Engineer: The target is a KTSC domain-containing protein from a Chthoniobacterales bacterium, and the binder is a nanobody, with each chain numbered sequentially from its first residue.
Target sequence: MQRQPVQSRAIAAIGYSRQLRTLEVEFHRGGTYRYLQVPPSVHQQLMAAESKARFYNRKVRGKYRALRVKRSQQKERRR
Starting nanobody: EVQLVESGGGLVQAGGSLRLSCAASGRTSGILIMGWFRQAPGKERTFVARIFTSDGDTYYADSVKGRFTISRDNAKNTVYLQMNSLKPEDTAIYYCAAYVEEEDGYLGQYWGQGTQVTVSS

Folding the sequences together gives this model.
């Protein structure tokens, strides 16, 4: 899943998969999380929000099953 | 630790039907999503369909919508792909996928070894 960088002190990037109906939120600190069964409208509202951190805390955090994104053991390329 | 085994692939004429099966074994209680992807010769693996184990919600790639149906047998931890009105462009290796909540809270992804589907004109 590809994530887009965003302007936020807490959130580094946000991605969404319509196929899996999952939202990914990458934090500057604390890793990356997948949120399950998130409607596309919630993702659209998050991307449009003036404060993405405030929207996340109000509408996403604690509202959907959240799982950590495990780093692949497949090699990371230099650069 | 989830193992996925696909079956039901084969050779079929255009317009025909096939039904693929994917049986999950191992630690299946954590499976949240099961689905199908396919890889045509010389192309990247692409999404076909998926189903949530929680409520049975389905989603299909546009290229198969109306022709393919994904379903699940809860008792057997098995997902099916009923493929109707097959076209030569459906020719691919079909892979089963599962997304699993691991004990440490991570989301694991598991793949089967694939089953070949060949649609002749």
């Amino acid at each position: 899943m590809q994530r887009q960088p965003v302007q936020s002190r807490a959130i580094a990037a946000i991605g969404y998969s319509r196929q899996l109906r999952t939202l990914e939120v990458e934090f500057h600190r604390g890793g990356t999380y997948r949120y399950l069964q998130v409607p596309p409208s919630v993702h659209q509202q998050l991307m449009a929000a003036e404060s993405k951190a405030r929207f996340y805390n109000r509408k996403v955090r604690g509202k959907y099953r959240a799982l950590r994104v495990k780093r692949s053991q497949q090699k990371e390329r230099r650069r | 630790e989830v193992q996925l085994v696909e079956s039901g692939g084969g050779l079929v004429q255009a317009g025909g039907s096939l039904r693929l099966s994917c049986a999950a074994s191992g630690r299946t209680s954590g499976i949240l999503i099961m689905g199908w992807f396919r890889q045509a010769p010389g192309k990247e693996r692409t999404f076909v369909a998926r189903i949530f184990t929680s409520d049975g919600d389905t989603y299909y790639a546009d290229s198969v919508k109306g022709r393919f149906t994904i379903s699940r047998d809860n008792a057997k931890n098995t997902v099916y792909l009923q493929m109707n009105s097959l076209k030569p462009e459906d020719t691919a290796i079909y892979y089963c996928a599962a997304y699993v909540e691991e004990e440490d809270g991570y989301l694991g992804q598991y793949w089967g070894q694939g089953t070949q589907v060949t649609v002749s004109s």

Analyst: Every structure and every change in binding discussed here is computed, taken from how a structure prediction model rates each variant's interface, and none of it is measured.

Engineer: The first step is Y99R, in the binder's CDR3. What happens?

Analyst: Y99R comes out behind in the prediction, so the starting design remains the running best. The binder's Tyr99 packs against the target's Leu20, while Arg99 has no position the model trusts. A likely reason is that a charged side chain suits this nonpolar neighbor less well than an aromatic ring does.

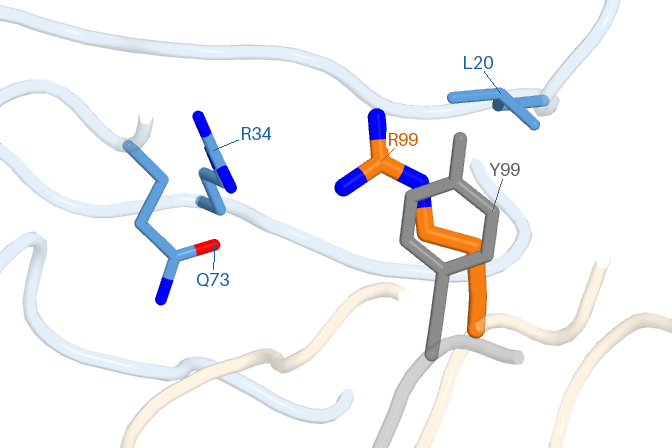
Close-up of Y99R with the old side chain in gray, the new one in orange and the target's Leu20, Arg34 and Gln73 in blue. Here and below, any dashes link polar atoms that lie close in one sampled model; the text goes by what most predictions agree on, which may be fewer bonds.

Engineer: Next come two mutations together, F52Y in CDR2 and G105S in CDR3. How does the pair do?

Analyst: Predicted binding is greatly improved, and both mutations are carried forward. Phe52 packs on the target's Arg21 and Gln37. Tyr52 still packs on Gln37, and its side chain also hydrogen-bonds to the backbone of Leu20 and Gln37, probably because its hydroxyl adds polarity that Phe lacks. At the other site, Gly105 makes only slight contact with Leu67 and Arg68, whereas Ser105 forms a backbone-to-backbone hydrogen bond with Arg68. The two changes arrive together, so neither can claim the gain alone.

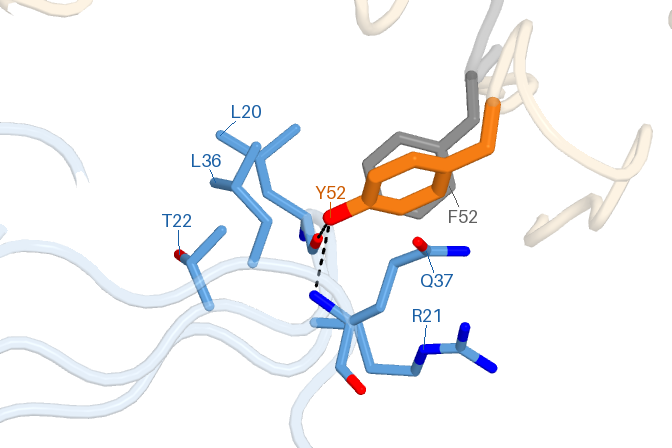
Close-up of F52Y, with the target's Leu20, Arg21, Thr22, Leu36 and Gln37.

Engineer: The following step is E101D in CDR3. Does the shorter acid matter?

Analyst: It does: predicted affinity rises, and Asp101 joins the running best. The direct contacts look the same before and after, since either acid forms a salt bridge with the target's Arg65 and packs on Leu67. Elsewhere, the binder's Tyr52 now also packs on Leu36, while Tyr106 loses its packing on Val69. These small shifts don't clearly explain the improvement. The shorter side chain may simply fit better here.

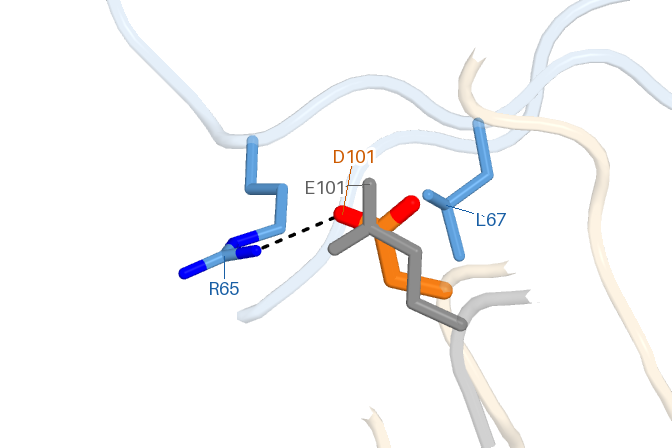
Close-up of E101D, with the target's Arg65 and Leu67.

Engineer: What about D104P, also in CDR3?

Analyst: D104P falls far behind in the prediction and is dropped. Both Asp104 and Pro104 only graze the target's Arg68, so the listed contacts can't account for so large a loss. One possible factor is charge, because proline removes a negative side chain close to a positive one.

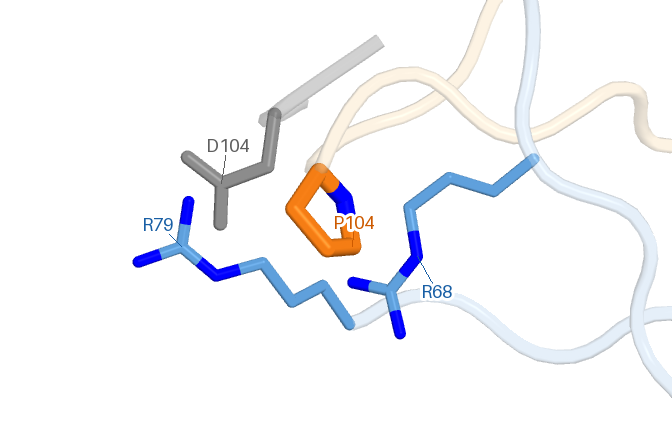
Close-up of D104P, with the target's Arg68 and Arg79.

Engineer: Now a pair, I33Q in CDR1 and Y52W in CDR2. What does the prediction say?

Analyst: Predicted binding is sharply reduced, so Ile33 and Tyr52 both stay. Ile33 has only light contact with the target's Leu20 and Thr22. Tyr52 does more, with side-chain hydrogen bonds to the backbone of Leu20 and Gln37 and packing on Leu36 and Gln37. Neither Gln33 nor Trp52 is placed with confidence. Losing Tyr52's hydroxyl may well contribute, but the step can't separate the two mutations.

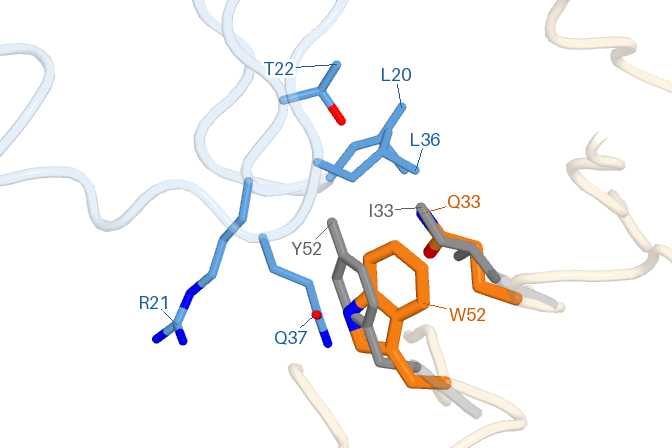
Close-up of Y52W and I33Q, with the target's Leu20, Arg21, Thr22, Leu36 and Gln37.

Engineer: The next mutation is Y59D, at the end of CDR2. Where does it land?

Analyst: With Y59D, predicted affinity falls steeply, and the running best keeps Tyr59. That tyrosine hydrogen-bonds to the target's Arg18 and packs on Arg18 and Gln19. Asp59 has no dependable placement. Its negative charge might seem welcome near Arg18, but it probably can't replace the broad aromatic surface that is lost.

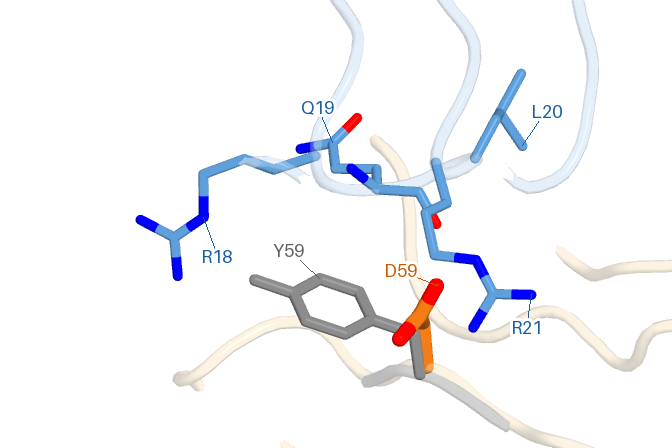
Close-up of Y59D laid onto the earlier design's pose, with the target's Arg18, Gln19, Leu20 and Arg21.

Engineer: Back to position 99 in CDR3, this time with Y99M. How does it fare?

Analyst: Y99M comes out ahead in the prediction, and Met99 becomes part of the running best. Tyr99 packs on the target's Leu20, while Met99 packs on Arg34 and Leu67 instead. Two contacts appear elsewhere: the binder's Leu32 packs on Leu67, and Gln109 hydrogen-bonds to Arg34. A plausible reading is that an uncharged, flexible, largely nonpolar side chain suits this patch.

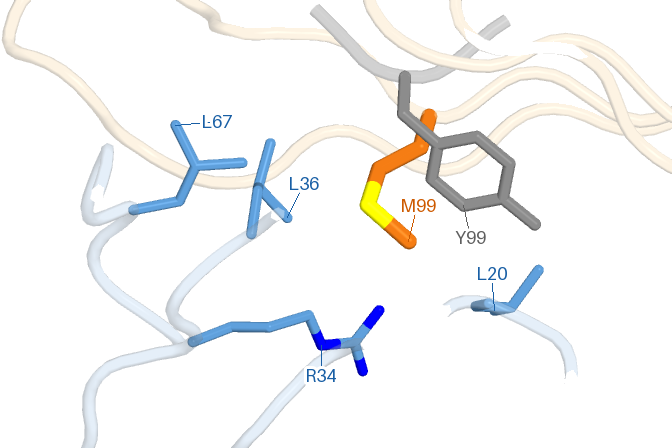
Close-up of Y99M, with the target's Leu20, Arg34, Leu36 and Leu67.

Engineer: L107A is next, again in CDR3. What does trimming that side chain do?

Analyst: Predicted binding is reduced by a wide margin, so Leu107 stays. Its side chain packs on the target's Arg34, Leu67 and Gln73. Its backbone also hydrogen-bonds to the backbone of Arg68 and to Gln73. For Ala107 the model offers no reliable pose. The likely problem is size, as alanine is too small to cover the same surface.

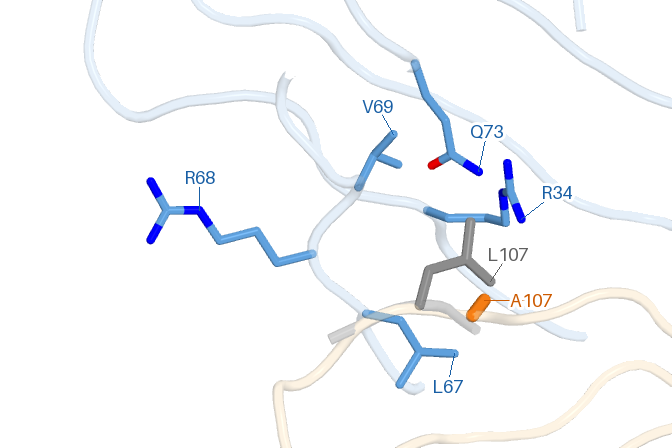
Close-up of L107A, with the target's Arg34, Leu67, Arg68, Val69 and Gln73.

Engineer: And M99E, which puts an acid at position 99?

Analyst: M99E lands far behind the running best in the prediction, and Met99 is kept. Met99 packs on the target's Arg34 and Leu67, and Glu99 can't be placed with any certainty. Despite the nearby Arg34, a charged group is probably a poor swap for nonpolar packing on Leu67.

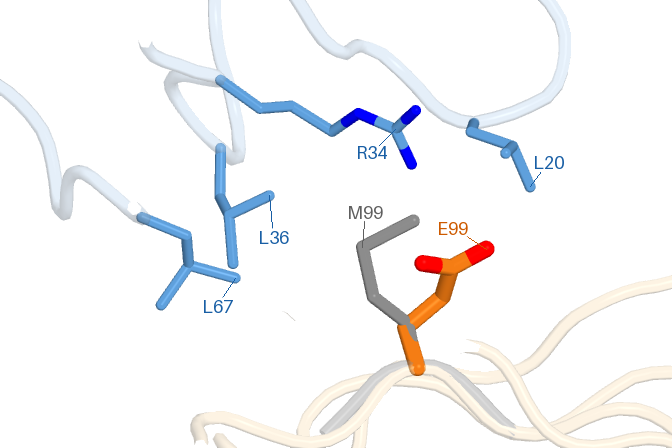
Close-up of M99E laid onto the earlier design's pose, with the target's Leu20, Arg34, Leu36 and Leu67.

Engineer: Another CDR3 pair follows, D104W with L107N. What comes of it?

Analyst: Predicted affinity drops heavily, and neither mutation is retained. Asp104 has only a light touch on the target's Arg68. Leu107 packs on Arg34, Leu67 and Gln73, with backbone hydrogen bonds to Arg68 and Gln73. Both replacements lack a trustworthy position. Asparagine's polarity probably fits poorly where leucine packs, though the share of the loss due to Trp104 is unknown.

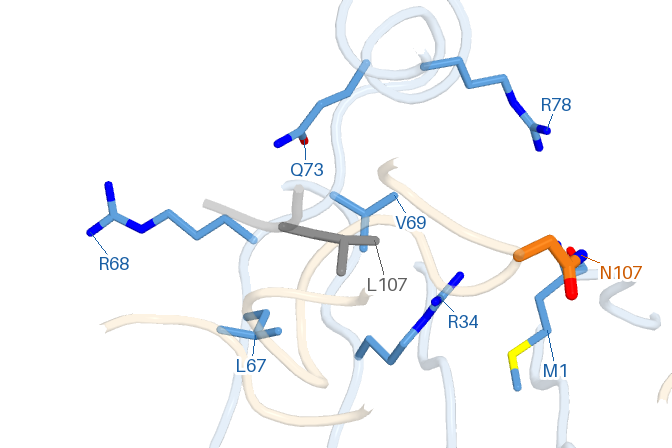
Close-up of L107N laid onto the earlier design's pose, with the target's Met1, Arg34, Leu67, Arg68, Val69, Gln73 and Arg78.

Engineer: The next step joins D104S and G108N, both in CDR3. Where does that leave the design?

Analyst: It leaves the running best unchanged, because the pair comes out far behind in the prediction. Asp104's faint contact with the target's Arg68 isn't kept by Ser104. Gly108 brushes Gln73, and Asn108 brushes Lys70 as well, so little is gained there. Meanwhile the binder's Met99 no longer packs on Leu67, and Gln109 loses its hydrogen bond to Arg34. Those losses fit the result, but they can't be assigned to one mutation.

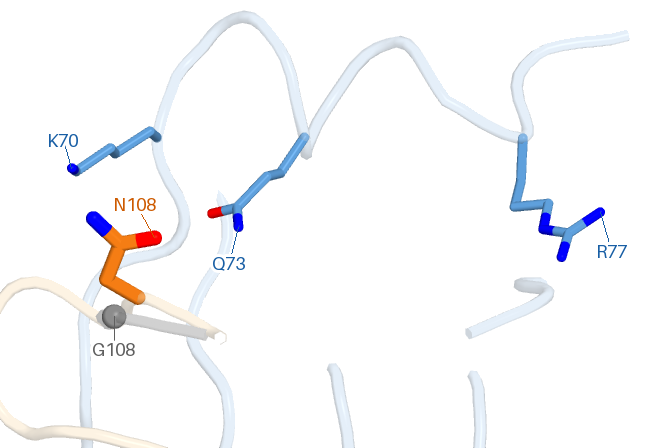
Close-up of G108N, with the target's Lys70, Gln73 and Arg77.

Engineer: What if the charge at 104 is kept but the side chain lengthened, with D104E?

Analyst: Predicted binding is essentially unchanged, and the running best keeps Asp104. Asp104 lightly touches the target's Arg68, while Glu104 reaches a salt bridge with it. The extra contact brings no predicted gain. Both side chains are acidic, which may be why the swap is tolerated.

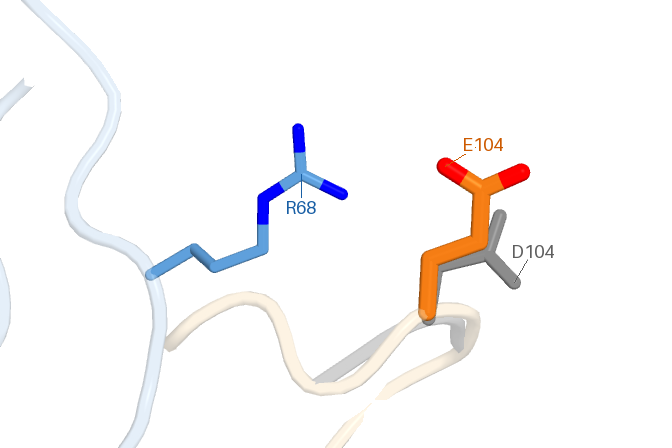
Close-up of D104E, with the target's Arg68.

Engineer: The following pair is D101E and Q109D, in CDR3. Do the acids help?

Analyst: The pair is level with the running best in the prediction, so Asp101 and Gln109 remain. Glu101 keeps the salt bridge with the target's Arg65 and the packing on Leu67. Asp109 trades Gln109's hydrogen bond to Arg34 for a salt bridge, as its negative charge would allow. One change could be masking a cost from the other, and this step can't tell.

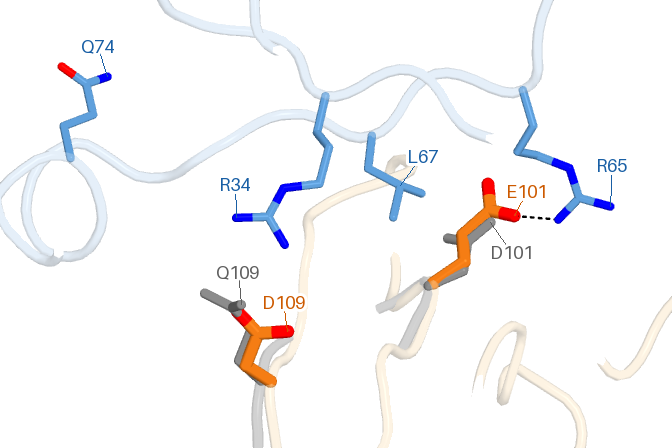
Close-up of D101E and Q109D, with the target's Arg34, Arg65, Leu67 and Gln74.

Engineer: Now R50Y, in CDR2. What does an aromatic do there?

Analyst: R50Y sends predicted affinity down sharply, and Arg50 stays. The arginine side chain hydrogen-bonds to the backbone of the target's Gln19 and packs on Leu20. Tyr50 keeps only the packing. Around it, the binder's Ile33 gains packing on Leu36, Phe47 on Leu20 and Tyr59 on Arg21, but Tyr52 loses its hydrogen bond to the backbone of Leu20 and Tyr59 its packing on Gln19. The added packing apparently doesn't make up for the lost polar contacts.

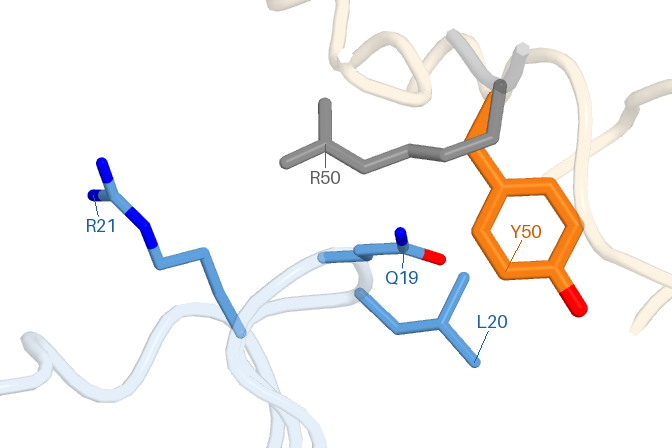
Close-up of R50Y, with the target's Gln19, Leu20 and Arg21.

Engineer: Position 107 comes up again with L107T. Is threonine acceptable?

Analyst: Not in the prediction, where L107T trails by a large margin and Leu107 is retained. The packing on the target's Arg34, Leu67 and Gln73, and the backbone hydrogen bonds to Arg68 and Gln73, give way to a residue with no settled pose. Threonine is smaller and more polar than leucine, which likely weakens its hold on this surface.

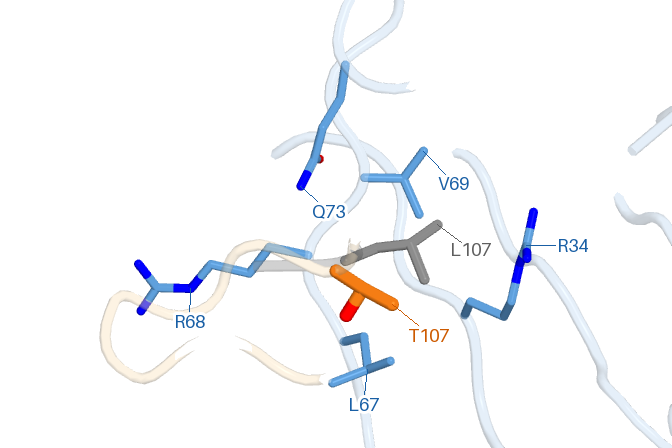
Close-up of L107T laid onto the earlier design's pose, with the target's Arg34, Leu67, Arg68, Val69 and Gln73.

Engineer: And D55Q, in CDR2?

Analyst: Predicted binding is strongly reduced, so the running best keeps Asp55. Asp55 hydrogen-bonds to the target's Gln37, and Gln55 has no clear placement from which to do the same. Glutamine is longer and uncharged, and either difference could matter.

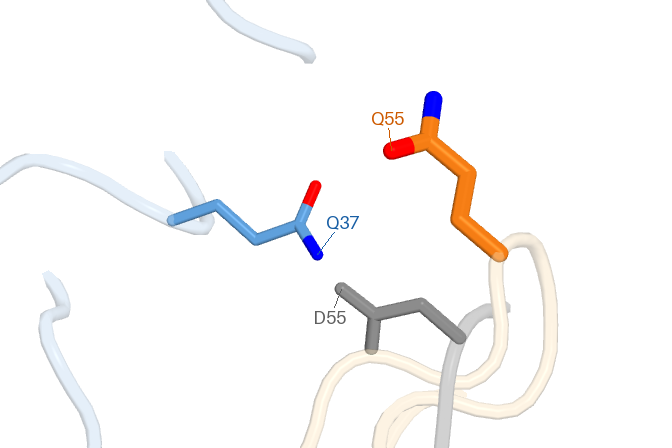
Close-up of D55Q, with the target's Gln37.

Engineer: Which design is the overall best, then?

Analyst: It is the one carrying F52Y, G105S, E101D and Y99M, and it comes out far ahead of the starting nanobody in the prediction.
Final design: EVQLVESGGGLVQAGGSLRLSCAASGRTSGILIMGWFRQAPGKERTFVARIYTSDGDTYYADSVKGRFTISRDNAKNTVYLQMNSLKPEDTAIYYCAAMVDEEDSYLGQYWGQGTQVTVSS

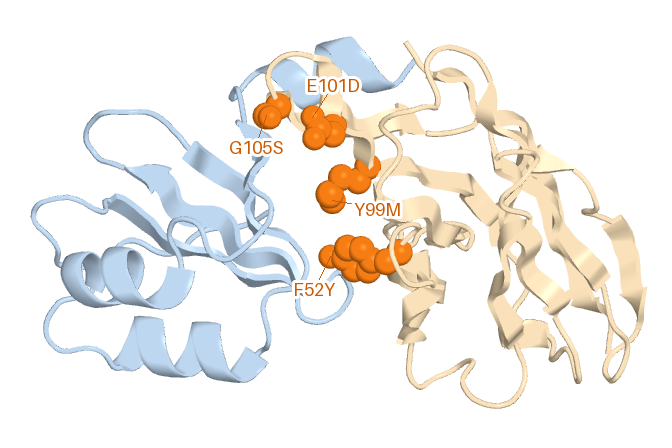
The whole final complex, with the target in pale blue, the binder in pale orange and the side chains that differ from the start as orange spheres.

Engineer: What does this target want from a binder?

Analyst: The predictions favor a nonpolar center in CDR3, with polar contacts around it. Position 107 wants leucine, which packs on the target's Arg34, Leu67 and Gln73; alanine and threonine each fail there alone, and asparagine fails as part of a pair. Position 99 favors methionine over tyrosine, and a charge of either sign is best avoided.

Engineer: And the polar positions?

Analyst: Position 101 wants an acid to pair with Arg65. Aspartate is preferred over glutamate in the direct comparison, though glutamate is tolerated alongside Q109D. An acid also looks safest at 104: glutamate matches aspartate, proline does badly, and serine and tryptophan appear only in losing pairs. In CDR2, the predictions favor Arg50 for the backbone of Gln19, Asp55 for Gln37, and an aromatic Tyr59 over Arg18 and Gln19. Tyr52 looks valuable for its hydrogen bonds to the backbone of Leu20 and Gln37, but its evidence comes only from paired mutations, as does that for Ser105.